# Reshaping a minibinder for a polymer-forming cytoskeletal protein

The target was a polymer-forming cytoskeletal protein from Atribacterota, or possibly one domain of it. The site was a largely hydrophobic face of β-strands with polar margins.

Target sequence: MSLIKSHESVKDVAILGDQTRLDGHYQGEGTVMIQGEFSGSIDSVNVIITRHGQSKAFIQAKNLEIWGTLAGFTHTEKVICRSSCRITGIIMSNGIAIEPGTTFEGGLTFPQTGDSGEK

Starting minibinder, 94 residues: SRKLRELSEEQQYIVRMFLKVFSKFIKGKIPKSKTERELRRLVRRLEDYLEESGIADDEFFKTKRRQIRRALDDGEFSLAFVNIQELMIKLFSQ

Folding the sequences together gives this model.
Amino acid sequence: MSLIKSHESVKDVAILGDQTRLDGHYQGEGTVMIQGEFSGSIDSVNVIITRHGQSKAFIQAKNLEIWGTLAGFTHTEKVICRSSCRITGIIMSNGIAIEPGTTFEGGLTFPQTGDSGEK
Amino acid sequence: SRKLRELSEEQQYIVRMFLKVFSKFIKGKIPKSKTERELRRLVRRLEDYLEESGIADDEFFKTKRRQIRRALDDGEFSLAFVNIQELMIKLFSQ
């Protein structure tokens, strides 16, 4: 039985439970839900940091939704910072939605390599 | 008291340099010699930025620069990335 191949794989949901701490690098094509503590890096399609989730990570994703705490760099197509969210770091995203109540310390930028940078 | 702010064009360029080499490194798509070369180029750019900004003598940045250089000299690239990220976050979050 061949294990999952990238183009034929079922999109997975990976859940780091709220009583779990993980250090490492996650790479996948599905959704990662951080309910506990994560340190390291994440490369996935969707990342959700839940209200009690704590992430100290580099995050590369299409969609990032943050209810909890994030410290680090993010590179995404879209990020949503919910009202309970606390962020320290740098956000690079094509679309940023920040709800009232978000605590933010850091910088943001929009990706420019495929648009203004090439001009 | 902290506010969200947009990075300058120069800061964005440096962030993109970091992301390019980091993405290749975590995916295993770059040999060690190229990783070291690209990281040292990034560090040189950060050092130029610190000098141009007049804060190269700040103890935090001096300490981080030493930690980064030691990590690169020892071939500890994951440690170098961590320290570079911490430096950039402090530098560009103010």

At the outset, the binder's N-terminal strand paired with the target backbone at Leu108, while its first and fourth helices covered target Phe58, Phe73 and Met92. All structures and binding outcomes described here were predicted by a model, and none was measured. Each candidate was compared with the parent sequence, the best design up to that point.

## Candidate 1: R2N, L19V

With R2N and L19V the modelled interface improved greatly, and both were kept. Binder Asn2 hydrogen-bonded to the backbone of target Thr102, whereas arginine had only grazed Phe104. In the first helix, Val19 retained leucine's contact with target Met92 and added Phe58 and His75, perhaps because a shorter side chain let the helix settle.

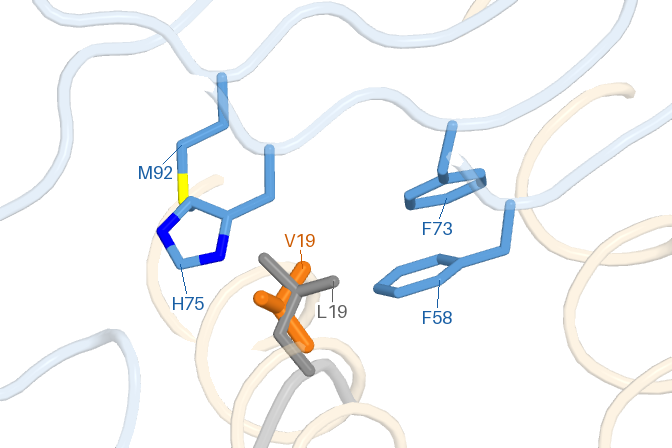
L19V beside target Phe58, Phe73, His75 and Met92, with the old side chain gray, the new one orange and target residues blue. In every panel, a dashed line is a polar contact in that particular model; the text follows the consensus of the predictions, so the two can differ.

## Candidate 2: R5L, V15I

Together, R5L and V15I were predicted to be harmful and were dropped. In the binder's strand, Leu5 held its backbone hydrogen bond to target Gly106 but lost the one to Leu108. Binder Ile15 touched target Phe73 and Ile90 as valine had, so its extra bulk brought no new partner.

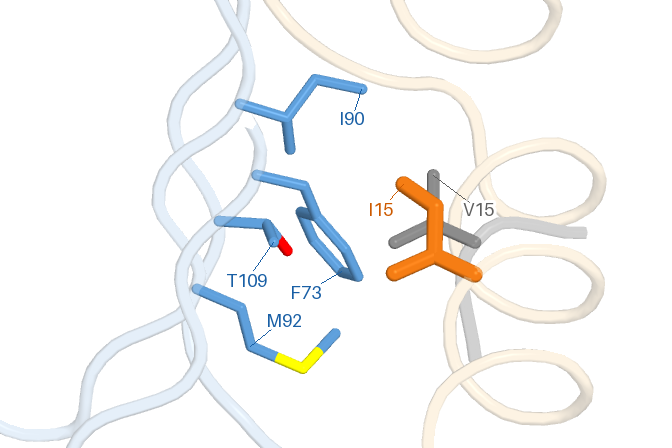
V15I among target Phe73, Ile90, Met92 and Thr109.

## Candidate 3: R16E, I26V, Q85Y, E86D

The combination of R16E, I26V, Q85Y and E86D was predicted to be very harmful, so the parent sequence stood. The binder could no longer be placed reliably. Its Arg16 had formed a salt bridge with target Asp115, making charge reversal a plausible cause, though the other mutations also altered contacting residues.

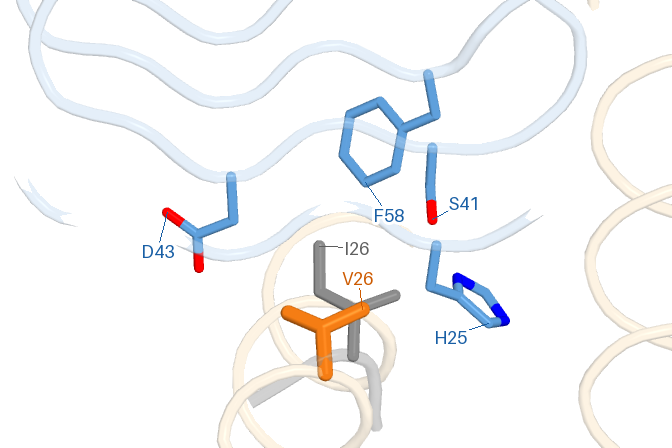
I26V near target His25, Ser41, Asp43 and Phe58.

## Candidate 4: L4F, I26A

Under L4F and I26A the modelled interface deteriorated, and neither was retained. Binder Phe4 kept leucine's partners, target Phe104 and Leu108. Binder Ile26 had rested against target His25, Asp43 and Phe58, but alanine only brushed that region, probably being too short to fill it.

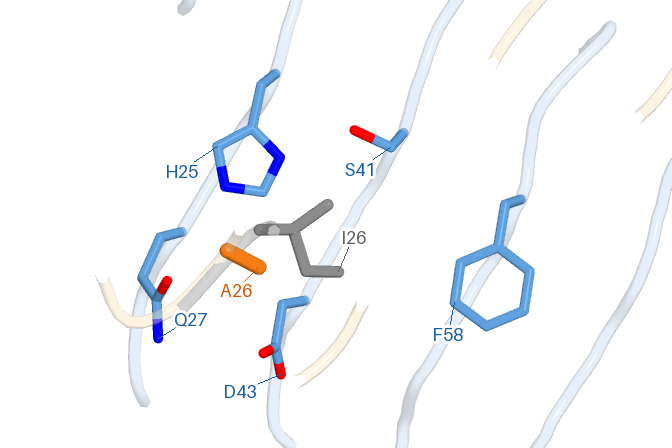
I26A with target His25, Gln27, Asp43 and Phe58.

## Candidate 5: R5P, Q85G

R5P with Q85G was predicted to be harmful and was set aside. Proline has no amide hydrogen to donate, consistent with the lost backbone bond between binder residue 5 and target Gly106. In the fourth helix, glycine gave up the packing of Gln85 against target Phe73.

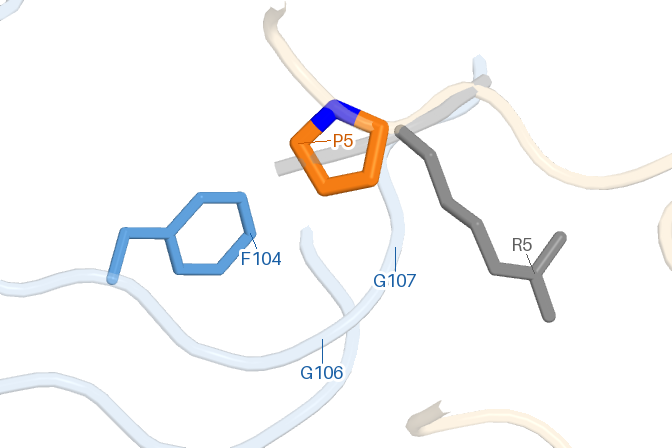
R5P alongside target Phe104, Gly106 and Gly107.

## Candidate 6: L4Y, L7S

After L4Y and L7S, the modelled interface deteriorated sharply, and both were discarded. Binder Leu4 had lain against target Phe104 and Leu108, and Leu7, in the following loop, against target Ile90 and Gly107. Neither replacement held a stable contact, and neighbouring backbone bonds disappeared, suggesting that hydrophobic anchoring supported the strand pairing.

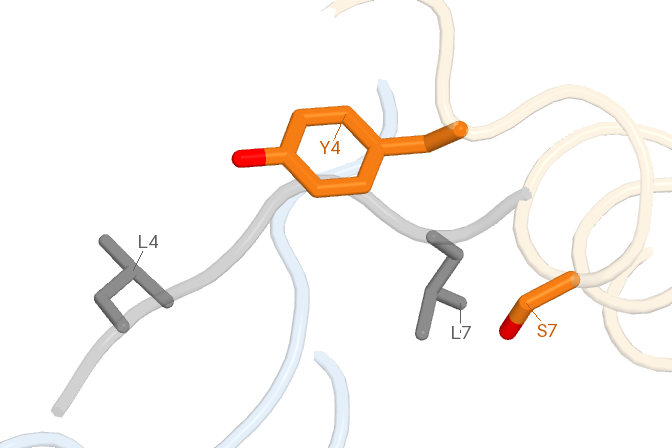
L4Y and L7S, with the old binder superimposed on the new pose.

## Candidate 7: R5K, Q12H

R5K and Q12H were jointly predicted to be helpful and entered the parent sequence. Binder Lys5 preserved the backbone bonds to target Gly106 and Leu108. In the first helix, His12 hydrogen-bonded to target Thr109 as glutamine had, without packing against it. These contacts did not explain the gain.

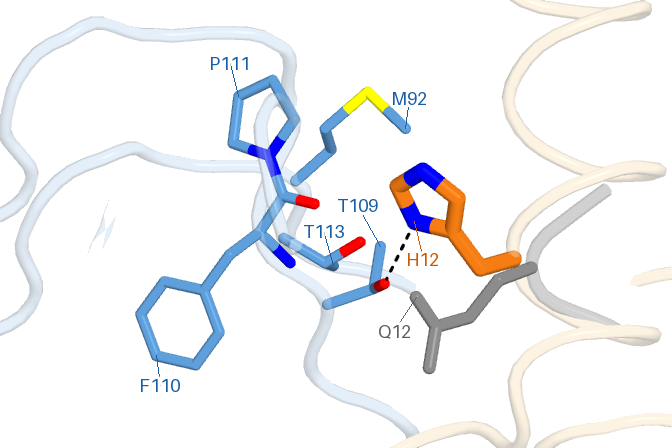
Q12H near target Met92, Thr109, Phe110 and Pro111.

## Candidate 8: L7H, S93A

With L7H and S93A the modelled interface deteriorated badly, leaving the parent sequence unchanged. Binder His7 lost leucine's packing against target Gly107 and Thr109 and its backbone bond to Leu108, and the binder shifted. Its residue 93 only skimmed the target before and after, so the lost leucine seemed the likelier cause.

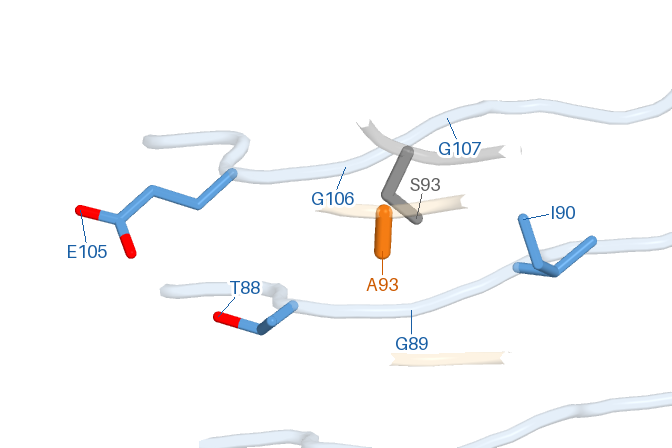
S93A facing target Thr88, Gly89, Glu105 and Gly106.

## Candidate 9: V15A, K27R

V15A and K27R improved the modelled interface and were carried forward. Binder Ala15 stayed on target Phe73 but released Ile90, and binder Val19 now reached that same ring. Binder Arg27 kept the salt bridge to target Asp43 and added packing, perhaps through its broader guanidinium group.

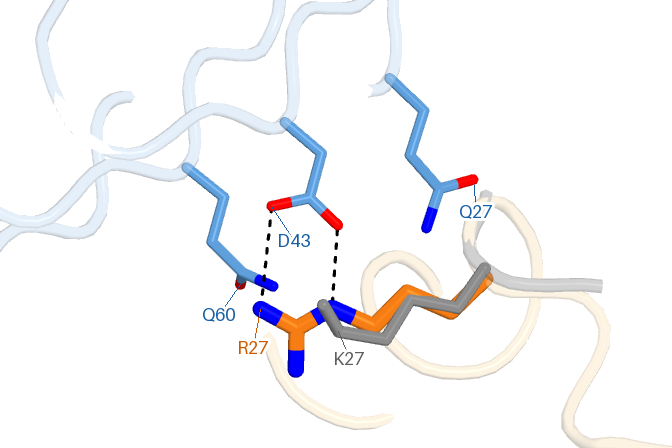
K27R beside target Gln27, Asp43 and Gln60.

## Candidate 10: E6M, L7F

The pair E6M and L7F was predicted to be harmful and went no further. Binder Met6 lay against target Phe104 and Gly107, whereas glutamate had met Leu108. The backbone bond from binder residue 7 moved from target Leu108 to Gly106, suggesting that the strand had slipped out of register.

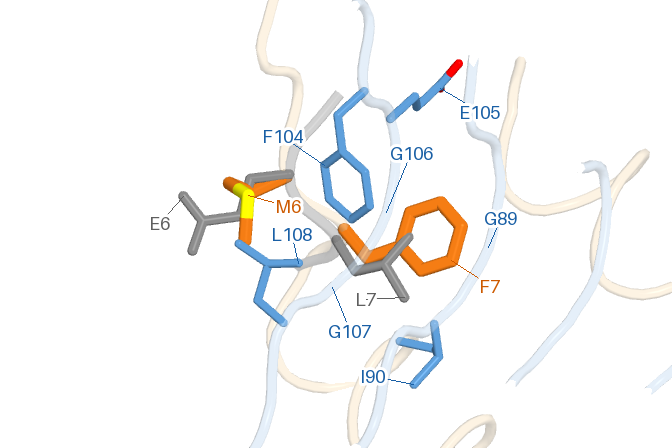
L7F and E6M near target Ile90, Phe104, Gly106 and Leu108, with the old binder overlaid on the new pose.

## Candidate 11: H12L, F18Y

When H12L and F18Y were introduced, the modelled interface deteriorated severely, and both were rejected. Binder Leu12 touched target Thr109 but could not replace histidine's hydrogen bonds to Thr109 and Asp115. Binder Tyr18 remained on target Phe58 and Phe73, where its hydroxyl may have been costly to bury.

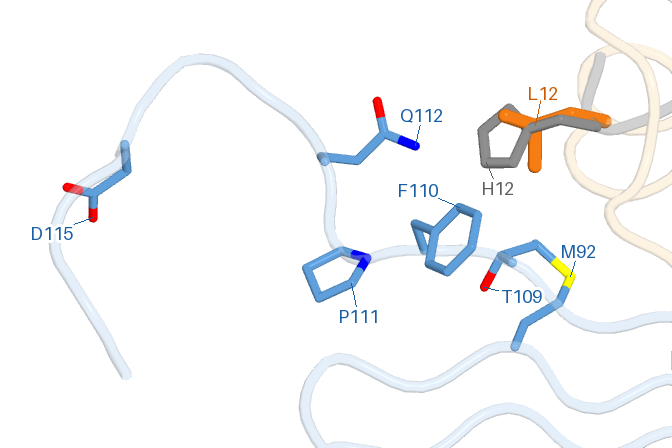
H12L with target Thr109, Gln112 and Asp115.

## Candidate 12: H12Y, M88Y

H12Y plus M88Y was predicted to be harmful, and the parent sequence stayed. Binder Tyr12 traded histidine's hydrogen bonds for one to the backbone of target Leu108, which lost its pairing with binder Lys5. In the fourth helix, Tyr88 reached target Ile90 as well as Phe73, apparently too little to compensate.

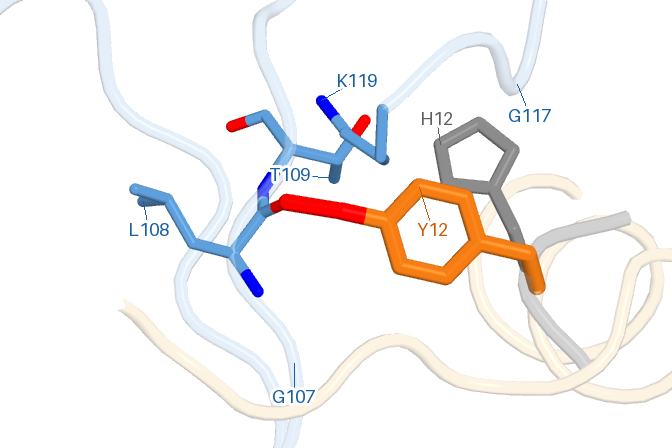
H12Y near target Gly107, Leu108 and Thr109, with the old binder superimposed on the new pose.

## Candidate 13: L4I, M88K

Combining L4I and M88K was predicted to be highly harmful, and neither survived. No dependable binding arrangement emerged. Binder Met88 had covered target Phe73, and placing a charge there seemed more disruptive than exchanging aliphatic residues against target Phe104 and Leu108, although neither mutation was tested alone.

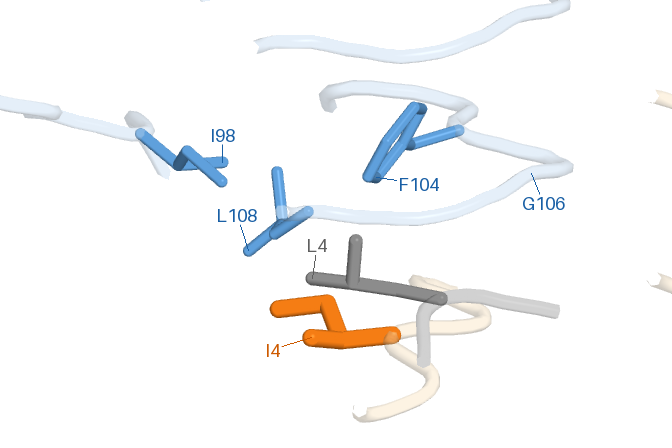
L4I among target Ile98, Phe104, Gly106 and Leu108.

## Candidate 14: K3L, A15N, F18V, S23T

K3L, A15N, F18V and S23T were together predicted to be very harmful and were abandoned. The binder's position became uncertain, so only the old contacts offered clues. Its Ala15 and Phe18 had both met target Phe73, and adding a polar amide while removing a ring may have spoiled that hydrophobic patch.

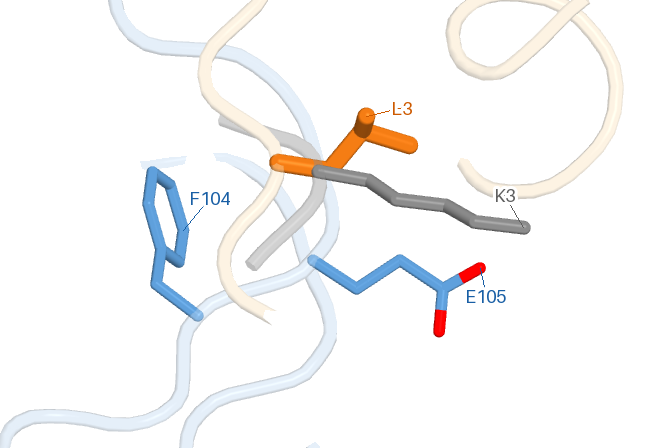
K3L next to target Phe104 and Glu105.

## Candidate 15: K3H, L4V, I84V, S93T

With K3H, L4V, I84V and S93T the modelled interface improved, and all were adopted. Binder His3 kept the backbone bonds to target Phe104 and Gly106, and Val4 still met target Phe104 and Leu108. Binder residue 84 made no lasting contact in either form. The clearest gain was at binder Thr93, whose added methyl may have helped it settle against target Ile90 and Gly106.

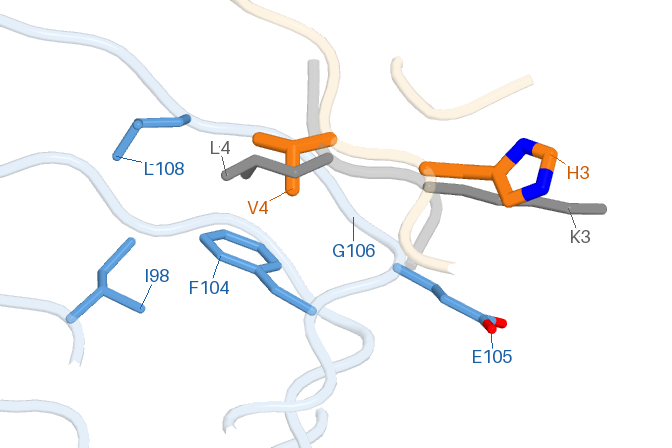
L4V and K3H beside target Phe104, Glu105, Gly106 and Leu108.

## Candidate 16: V19L, R27S

V19L and R27S made the modelled interface deteriorate and were not kept. Binder Leu19 added target Phe58 to its partners Phe73 and His75, but binder Ser27, short and neutral, lost the salt bridge to target Asp43. Binder His12 also let go of target Gln112 and Asp115. These losses probably outweighed the added packing.

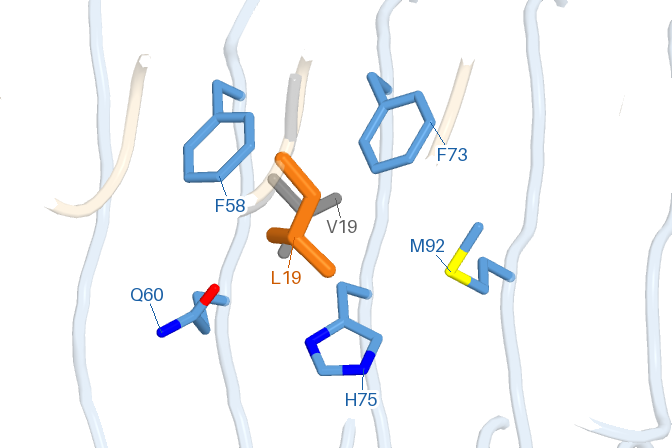
V19L amid target Phe58, Phe73, His75 and Met92.

## Candidate 17: E9S, S23V

E9S with S23V was predicted to be helpful, and both were retained. Early in the binder's first helix, Ser9 hydrogen-bonded to target Gln112, which glutamate had scarcely reached. Binder Val23 exchanged serine's hydrogen bond to target Gln60 for packing against Phe58 and Gln60, plausibly extending the hydrophobic patch.

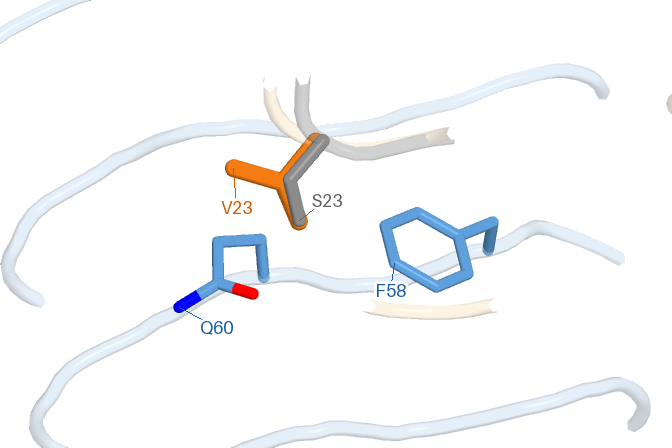
S23V against target Phe58 and Gln60.

## The final design

Candidate 17 was the best overall, with a confidently modelled interface predicted to be far better than the starting one. It carried R2N, K3H, L4V, R5K, E9S, Q12H, V15A, L19V, S23V, K27R, I84V and S93T.

Final sequence: SNHVKELSSEQHYIARMFVKVFVKFIRGKIPKSKTERELRRLVRRLEDYLEESGIADDEFFKTKRRQIRRALDDGEFSLAFVNVQELMIKLFTQ

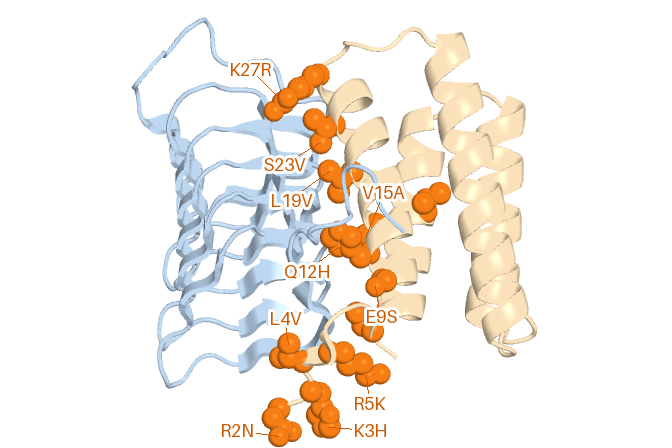
The final complex, with the target pale blue, the binder pale orange and side chains that differ from the start as orange spheres.

## What this target wanted

Because mutations always came in groups, preferences at single positions remain inferences. The predictions favored a binder strand paired with target Gly106 and Leu108, anchored by valine or leucine at position 4 and leucine at 7, with lysine or arginine at 5.

Over target Phe58, Phe73 and Ile90, they favored a mostly nonpolar binder surface: compact Ala15, Val19 and Val23 around Phe18 and Phe22, supported by Ile26, Met88, Ile89 and Thr93. At the margins they preferred polar partners, with Ser9 for target Gln112, His12 for target Thr109 and Asp115, and arginines at 16 and 27 for target Asp115 and Asp43, respectively.

The predictions argued against proline in the binder's strand, aromatic residues at 4, replacing Leu7, leucine or tyrosine at 12, shortening Ile26, putting a charge at 88, and removing the positive charge at 16 or 27.